Antibody variants against a pyrimidine/purine nucleoside phosphorylase

The target is pyrimidine/purine nucleoside phosphorylase from Anaeromyxobacter sp.: MNDRPRPCSNPAMLKHNTYFEGGVQSVGFERNGRRHTVGVVDAGEFHFATDAAERMTVVSGELWAKLPGEAAFRPFASGTVFEVPAKSGFEVKALAPAAYLCEFL

The starting antibody Fv, with VH and VL each numbered sequentially: VH: QVQLQESGPGLVKPSETLSLTCTVSGFSLEIDGTHWVRQAPGKGLEWLGVIRPSGSTPYNTPFTSRLTISVDTSKNQFSLKLSSVTAADTAVYYCARRGGAVLSHWGQGTLVTVSS VL: EIVLTQSPDFQSVTPKEKVTITCRASQSVGGNLHWYQQKPDQSPKLLIKHATTLQSGIPSRFSGSGSGTDFTLTINSLEAEDAATYYCQQTYGAERTFGQGTKLEIK

Co-folded model of the target and the binder:
């Protein structure tokens, strides 16, 4: 069940984010002035839109990503990294749940 | 080619369970989820829920106690059950395939009338 | 729940006019806002995905704009066949929600 969240309502708590009917979920935090999320992608295919540039590190499992300007999905195993420009987007798919770290650059 | 076809009884009595089937072809059940959306006569679209390849079934909050969505992969069929129906559940019911973030392909819809 | 409010609910329009329909989200959805067209007795049809991307096969007179909370669907030089109900949908939140719809009728 979604509450009707207000921006800025409680900056002291970790922010839980739920996207795509729960197909992607993350917890956000700040570190050294940079916003981060740690998230999980459920099995499925999703579109991530970017405002700021993002660095995605796969921390468990495997993510497939179709990056801007690329014609096909490429696999990113645990421990690998990819970056997406600001004001852009990318397609992500997972065959089983996979975890990531996102840094907003 | 992606195809979706809803089927089931057009008339259901109040307090009973509405039961529909969506037969699908032309896409991978392992990657894509199948969504259910309804539209009461003269009203707007209302998302009901989805079953994901993982087996998870997120439902629209008002329906969580009455709605069950399931899949039979051997038959390429998705099912919707809505228990304890009232006249307010009279609607056209659609199944739809997600392509990325969007519902890119829709069945033709089936009208279910709840009437005593 | 993210509520989408469309404006107007209804509009009587003349062919060849430029038509704008707005969708306002109760909180930011970034670019995760999509537009559907539904003609009478038909299933909804995807027009615009990710706020601005025209779906394949959709006439170029349709365009979308906006980000965050305020979005617009534009029909440049309306055709008679564009008489339909238009819905915005967000996919950012835990539940998909639709706007209440905007019905366009030809004068």
């Amino acid at each position: 069940m979604n509450d009707r969240p207000r921006p800025c309502s409680n900056p002291a708590m970790l922010k839980h984010n739920t996207y795509f009917e729960g197909g992607v979920q993350s917890v956000g935090f700040e570190r050294n002035g940079r916003r981060h999320t740690v998230g999980v992608v459920d099995a499925g295919e999703f579109h991530f839109a970017t405002d700021a540039a993002e660095r995605m590190t796969v921390v468990s499992g495997e993510l497939w990503a179709k990056l801007p300007g690329e014609a096909a999905f490429r696999p990113f195993a645990s421990g690998t990294v990819f970056e997406v420009p600001a004001k852009s987007g990318f397609e992500v798919k997972a065959l089983a749940p996979a975890a990531y770290l996102c840094e907003f650059l | 080619q992606v195809q979706l076809q809803e089927s089931g009884p057009g008339l259901v009595k109040p307090s009973e369970t509405l039961s529909l089937t969506c037969t699908v072809s032309g896409f991978s059940l392992e990657i894509d989820g199948t969504h259910w959306v309804r539209q009461a006569p003269g009203k707007g679209l209302e998302w009901l829920g989805v079953i994901r390849p993982s087996g998870s079934t997120p439902y629209n909050t008002p329906f969580t106690s009455r709605l069950t969505i399931s899949v039979d992969t051997s038959k390429n069929q998705f099912s919707l059950k809505l228990s304890s129906v009232t006249a307010a559940d009279t609607a056209v019911y659609y199944c739809a395939r997600r392509g990325g973030a969007v519902l890119s392909h829709w069945g033709q819809g089936t009208l279910v009338t709840v009437s005593s | 729940e993210i509520v989408l409010t469309q404006s107007p609910d209804f509009q009587s329009v003349t062919p060849k006019e430029k038509v704008t329909i707005t969708c306002r989200a109760s909180q930011s959805v970034g670019g995760n806002l999509h537009w559907y067209q539904q003609k009478p007795d038909q299933s909804p049809k995807l027009l615009i995905k990710h706020a601005t991307t025209l779906q394949s096969g959709i006439p170029s007179r349709f365009s979308g704009s906006g980000s965050g909370t305020d979005f617009t669907l534009t029909i440049n030089s309306l055709e008679a066949e564009d008489a339909a109900t238009y819905y915005c949908q967000q996919t950012y939140g835990a539940e998909r929600t639709f706007g209440q719809g905007t019905k366009l009728e030809i004068k």

Nothing here is measured in a lab: the structures and the effect of every swap are computer predictions.

What happens with VH I31V and VL E95A? The mutant ranks about level with the start, which remains the incumbent. The swaps trim a hydrophobic side chain in CDR-H1 and remove a negative charge from CDR-L3. Neither antibody is placed reliably on the target, so there are no contacts to compare.

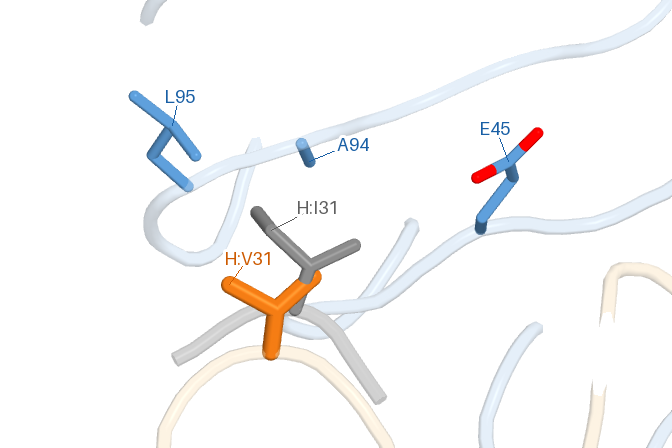
VH I31V is shown with the old side chain in gray, the new one in orange, and target E45, A94 and L95 in blue. Throughout, dashed lines are the polar contacts of just the one model drawn; the text goes by what most predictions agree on, which may be fewer bonds.

How do VH R98K and VL A94L fare? The ranking is essentially unchanged, and the start stays. Lysine keeps the positive charge in CDR-H3 and leucine adds hydrophobic bulk to CDR-L3, but how the antibody sits remains uncertain.

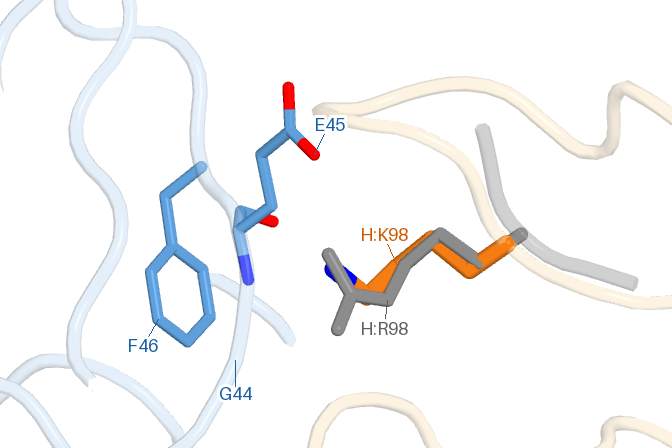
VH R98K appears with target G44, E45 and F46.

What does VL R96M do on its own? Predicted affinity is far higher, and this mutant becomes the incumbent. The antibody now has a well-defined placement, with VL M96 in CDR-L3 resting against target E21. Arginine might seem the natural partner for a glutamate, but the result suggests that this spot beside a target loop suits a slimmer, uncharged side chain.

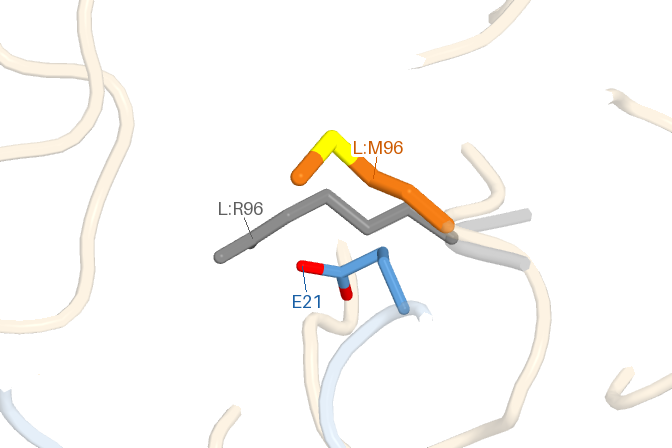
VL R96M is drawn beside target E21.

With VL M96 carried forward, what comes of VH P58T? Computed binding holds about steady, so the proline stays. Both residues lie against target E21 from CDR-H2, and threonine adds a hydrogen bond to its backbone. Nearby, VH R52 trades a backbone hydrogen bond at target A43 for one at E21 and loses touch with G23 and F46. The rearrangement brings no clear net gain.

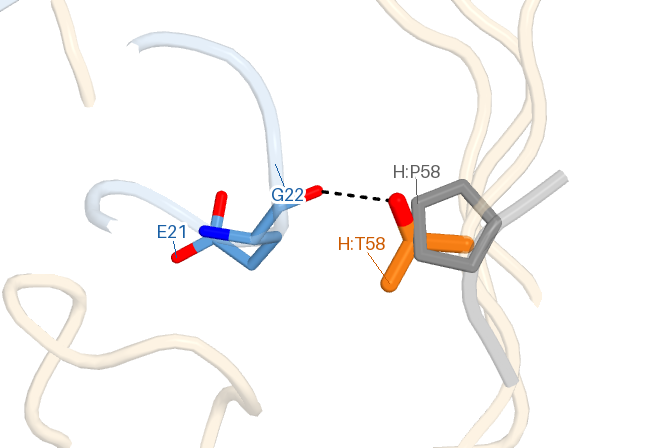
VH P58T is shown with target E21 and G22.

What if VH P58Y, VL G93R and VL M96R come together? The mutant ranks far worse and is set aside. In the incumbent, VH P58 and VL M96 touch target E21, while the backbone of VL G93 hydrogen-bonds to that of target F20 and E21. The mutant has no dependable placement. Restoring arginine at VL 96 is the likeliest cause, since it undoes the swap that settled the antibody, though the other two enlargements may contribute.

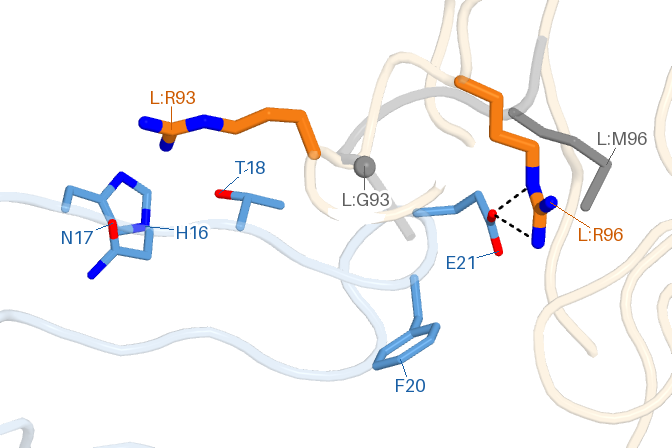
VL G93R and M96R appear with target H16, N17, T18, F20 and E21.

Where does VL H50N land? It ranks alongside the incumbent and is not kept. Histidine and asparagine at this CDR-L2 position both lie against target H47, so the contact apparently does not require a ring. Elsewhere, VH R52 loses contact with target G23 and F46, and VH P53 with target A43, at no evident cost.

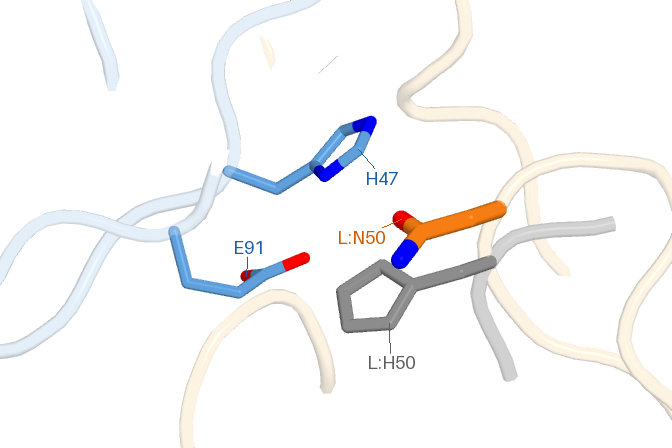
VL H50N is drawn with target H47 and E91.

What is the effect of VH S54N with VH R98M? This mutant is predicted to bind more weakly, and the incumbent stands. Asparagine preserves the hydrogen bond that VH S54 makes to target D42. The larger change is in CDR-H3, where VH R98 forms a salt bridge with target E21, hydrogen-bonds to the E45 backbone and leans on F46. Methionine only grazes E21, and VH H35 also loses its contact with that glutamate. Losing the polar side chain at VH 98 plausibly explains the drop, though neither swap is tested alone.

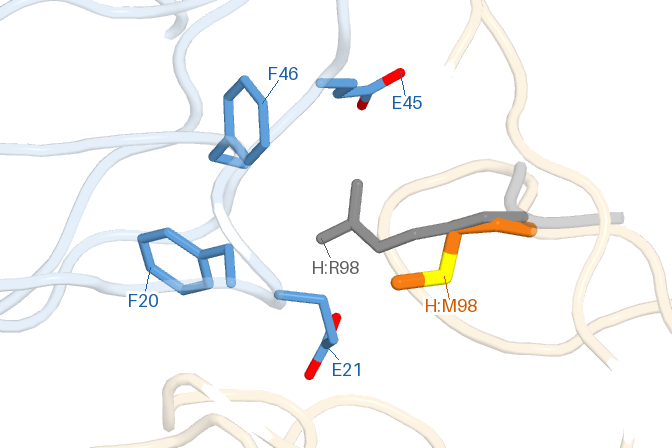
VH R98M is shown among target F20, E21, E45 and F46.

How does the pair VH V50H and VL M96Y do? Computed binding goes down sharply, and both swaps are dropped. VH V50 just reaches target E21 in the incumbent and VL M96 sits against it, whereas the mutant cannot be placed with confidence. Two rigid rings may crowd the space around that glutamate, but their separate effects are unknown.

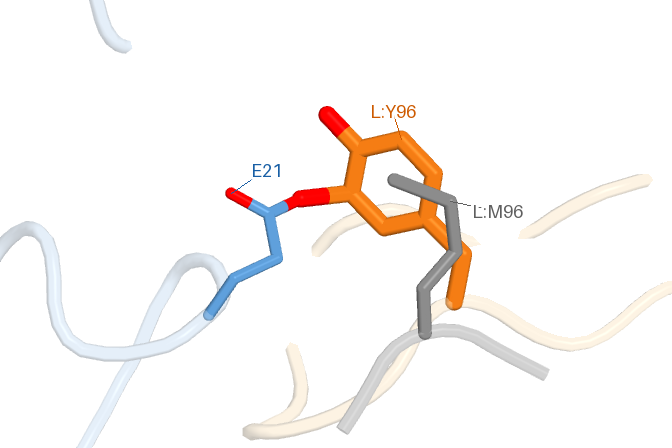
VL M96Y appears beside target E21.

What about VL Y92L? Predicted affinity is much the same, and tyrosine is retained. Leucine likewise lies against target Y19 and F20 and keeps the main-chain hydrogen bond to F20. A hydrophobic side chain seems sufficient beside these two aromatic residues, even without a ring or hydroxyl of its own.

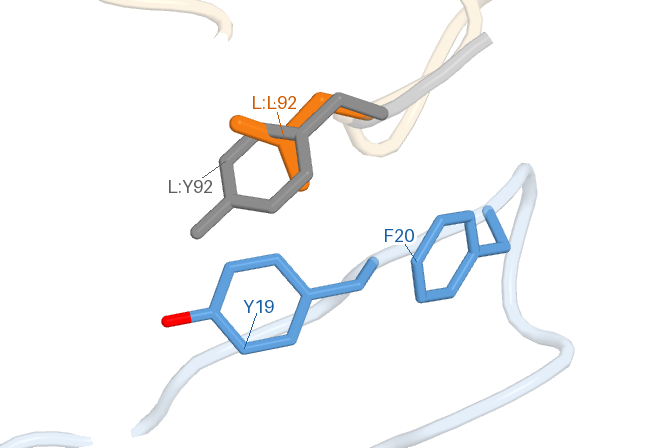
VL Y92L is drawn with target Y19 and F20.

What follows from VH R98Y and VL T91N? The mutant is predicted to bind more tightly and takes over as the incumbent. Tyrosine keeps the hydrogen bond to the backbone of target E45 while giving up the salt bridge to E21, so a positive charge at VH 98 is not essential here. VL N91, like the threonine before it, only brushes target F20 and E21. Meanwhile VH R52 gains hydrogen bonds to the backbone of those two residues and loses its salt bridge to target D42. Closer engagement of the F20 and E21 loop may account for the gain, but the credit belongs to the pair of swaps.

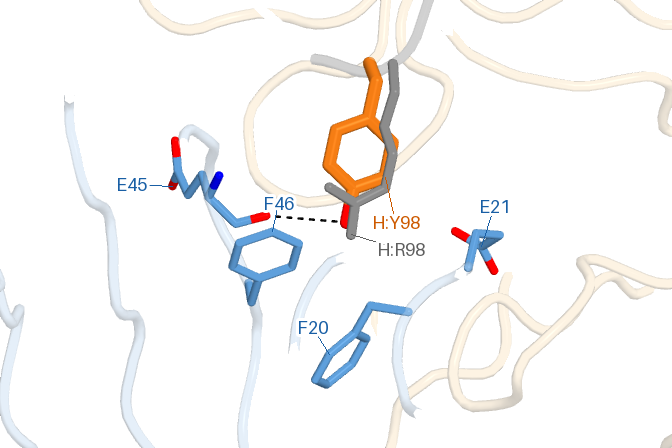
VH R98Y is shown with target F20, E21, E45 and F46.

On that background, how do VH P53G, VL G30A and VL A94S perform? They leave the ranking about where it is and are not adopted. VH G53 has less contact with target A43 than proline does, and VL S94 has less with target T18 than alanine does. VL 30 stays at the fringe of target A49. New contacts, from VH S54 to target P97 and from VH G100 and A101 to target E45, may offset the losses.

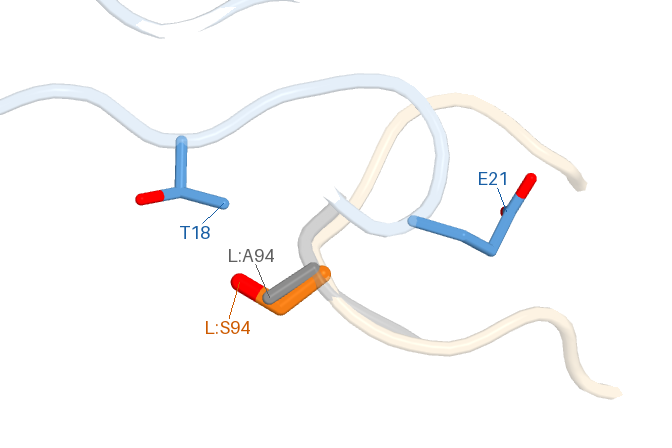
VL A94S appears with target T18 and E21.

What do VH P58H and VL G93N bring? Computed binding hardly moves, so the incumbent holds. Histidine takes over proline's contact with target E21. VL N93 keeps glycine's hydrogen bonds to target F20 and E21, which run between backbones and so can survive a change of side chain. VH R52 picks up contacts with target G22 and G23 but loses its hydrogen bond to F20, and VH Y98 loses its bond to target E45.

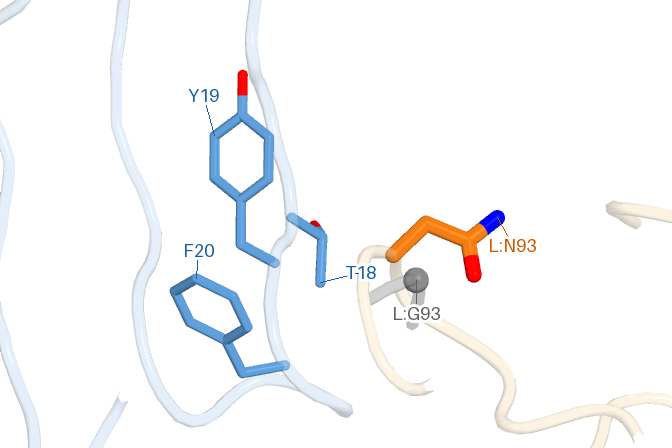
VL G93N is drawn with target T18, Y19 and F20.

How does a mutant carrying VH S54Y, VL A94E and VL M96Y compare? Its predicted affinity is much lower, and it is discarded. In the incumbent, VH S54 hydrogen-bonds to target D42, VL A94 touches target T18 and VL M96 touches target E21. The mutant has no trustworthy placement. Both mutants with VL Y96 so far share this result, which casts suspicion on that ring. Bulk at VH 54, or a new negative charge near target E21, could also be responsible.

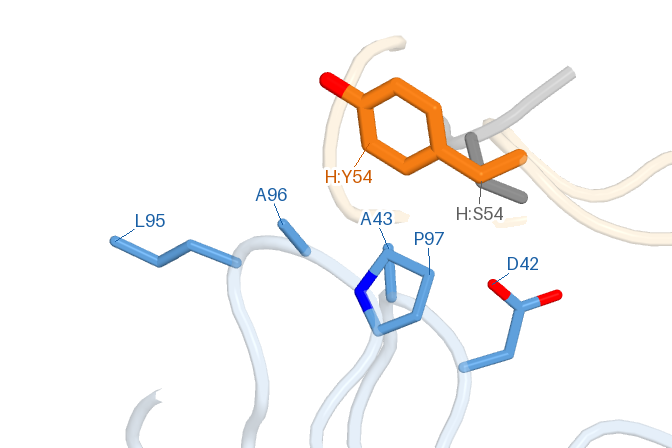
VH S54Y is shown with target D42, A43, L95, A96 and P97.

What happens when CDR-H1 takes VH E30D and I31V? The mutant is predicted to bind about as well as the incumbent, which stays. Each side chain loses a carbon and keeps its character. VH D30 remains at the edge of target L95, while VH V31 shifts from L95 to target G44 and K93. This part of the interface appears to accept either arrangement.

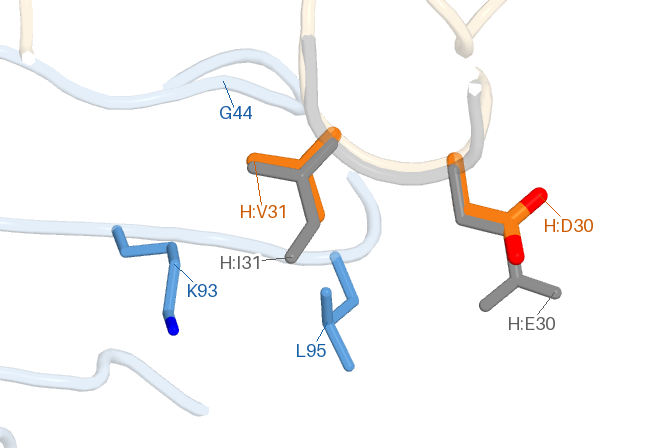
VH E30D and I31V appear with target G44, K93 and L95.

And VL G93F with VL A94K? There is no clear change in rank, and neither is carried forward. Phenylalanine gives up glycine's backbone hydrogen bonds to target F20 and E21 but settles against Y19, while lysine only skims the target T18 that alanine rests on. VL N91 gains a main-chain hydrogen bond to target F20, which, with the new aromatic contact, may compensate.

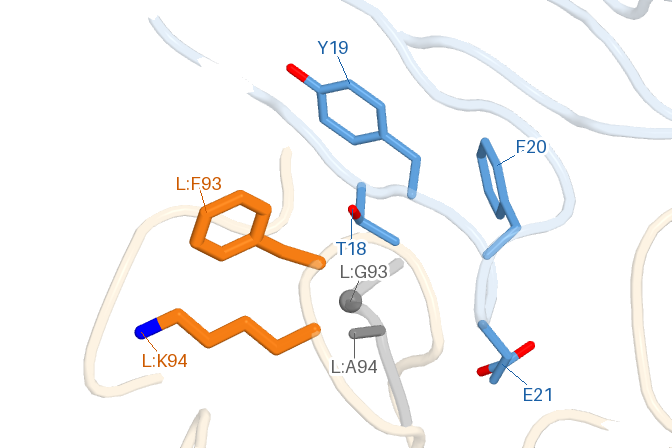
VL G93F and A94K are drawn with target T18, Y19, F20 and E21.

What results from VH R52Q and VL E95K? The mutant is predicted to bind far worse, leaving the incumbent in place. VH R52 hydrogen-bonds to the backbone of target F20 and E21 and lies against D42, whereas VL E95 scarcely reaches target E21. After the swaps, the antibody's position is uncertain. The shorter, neutral glutamine may be unable to span the two target loops as arginine does, although the charge reversal in VL cannot be ruled out.

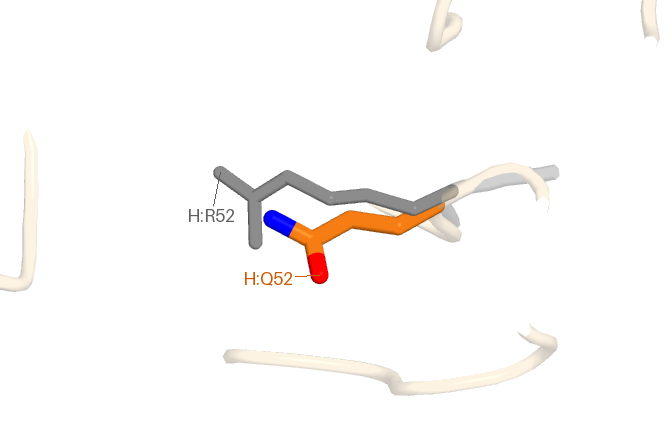
VH R52Q is shown with the old binder laid onto the new pose and no target residues drawn.

What do VH P53G, VH P58H and VL G31S do together? Computed binding goes up, making this mutant the incumbent. VL S31 hydrogen-bonds to target H47, which glycine only grazes. VH H58 touches target G22 as well as E21, while VH G53 gives up proline's contact with target A43. Elsewhere, VH S56 gains a hydrogen bond to target D42 and VH A101 meets target E45. Both VH swaps have appeared in mutants that rank level, which makes the serine a tempting explanation, but no variant separates it from the combination.

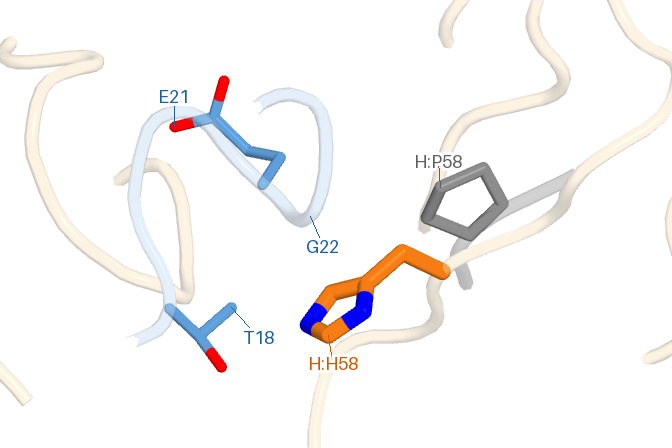
VH P58H appears with target T18, E21 and G22.

How do VL N91H and VL A94H turn out? The mutant ranks far worse and is not kept. VL H91 presses against target F20 and E21 and hydrogen-bonds to E21, where asparagine makes only glancing contact. VL H94 keeps alanine's contact with target T18. VH R52 even gains a salt bridge to target E21, while VL N32 stops resting against target H47. These contacts do not explain so large a drop.

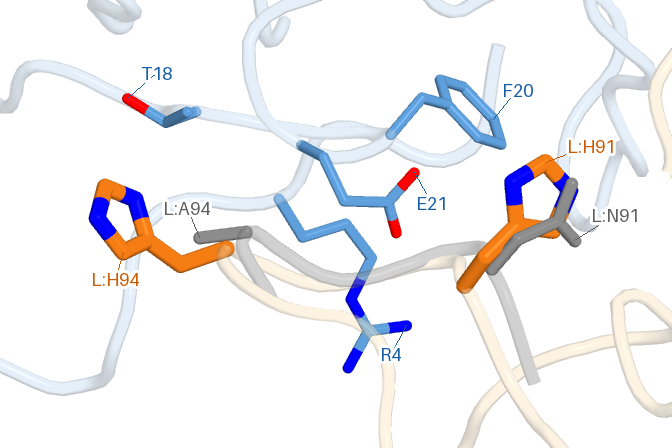
VL N91H and A94H are drawn with target R4, T18, F20 and E21.

Which design ranks best overall? It is the one carrying VH P53G, P58H and R98Y with VL G31S, T91N and R96M. It ranks far better than the start, and its interface is predicted with confidence.

Its sequence is: VH: QVQLQESGPGLVKPSETLSLTCTVSGFSLEIDGTHWVRQAPGKGLEWLGVIRGSGSTHYNTPFTSRLTISVDTSKNQFSLKLSSVTAADTAVYYCARYGGAVLSHWGQGTLVTVSS VL: EIVLTQSPDFQSVTPKEKVTITCRASQSVGSNLHWYQQKPDQSPKLLIKHATTLQSGIPSRFSGSGSGTDFTLTINSLEAEDAATYYCQQNYGAEMTFGQGTKLEIK

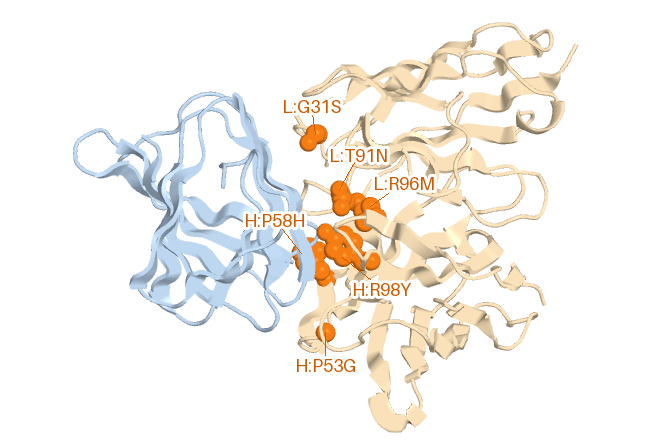
The whole final complex shows the target in pale blue and the binder in pale orange, with side chains that differ from the start as orange spheres.

What does this target want from a binder? The predictions favor an antibody that surrounds the target loop of F20, E21 and G22. The clearest preference is for flexible, uncharged methionine at VL 96, against target E21. VH W47 and H58 also flank that glutamate, while the long hydrogen-bond donor VH R52 and the main chain of VL 92 and 93 engage the loop's backbone. At VL 92, either tyrosine or leucine supplies a hydrophobic surface for target Y19 and F20.

Around this core, the favored design sets VH Y98 and A101 against the target strand at E45 and F46, with tyrosine offering both a ring and a hydrogen bond. Small hydroxyl side chains at VH 54 and 56 meet target D42, the polar VL S31, N32 and H50 gather around target H47, and hydrophobic VH I31 touches target L95. These roles rest mostly on modelled contacts and combined swaps.

The predictions disfavor arginine at VL 96. With less certainty, because the swaps come in groups, they also argue against tyrosine there, methionine at VH 98, glutamine at VH 52, and histidines at both VL 91 and 94. Extra hydrogen bonds or opposite charges around target E21 do not by themselves raise predicted affinity.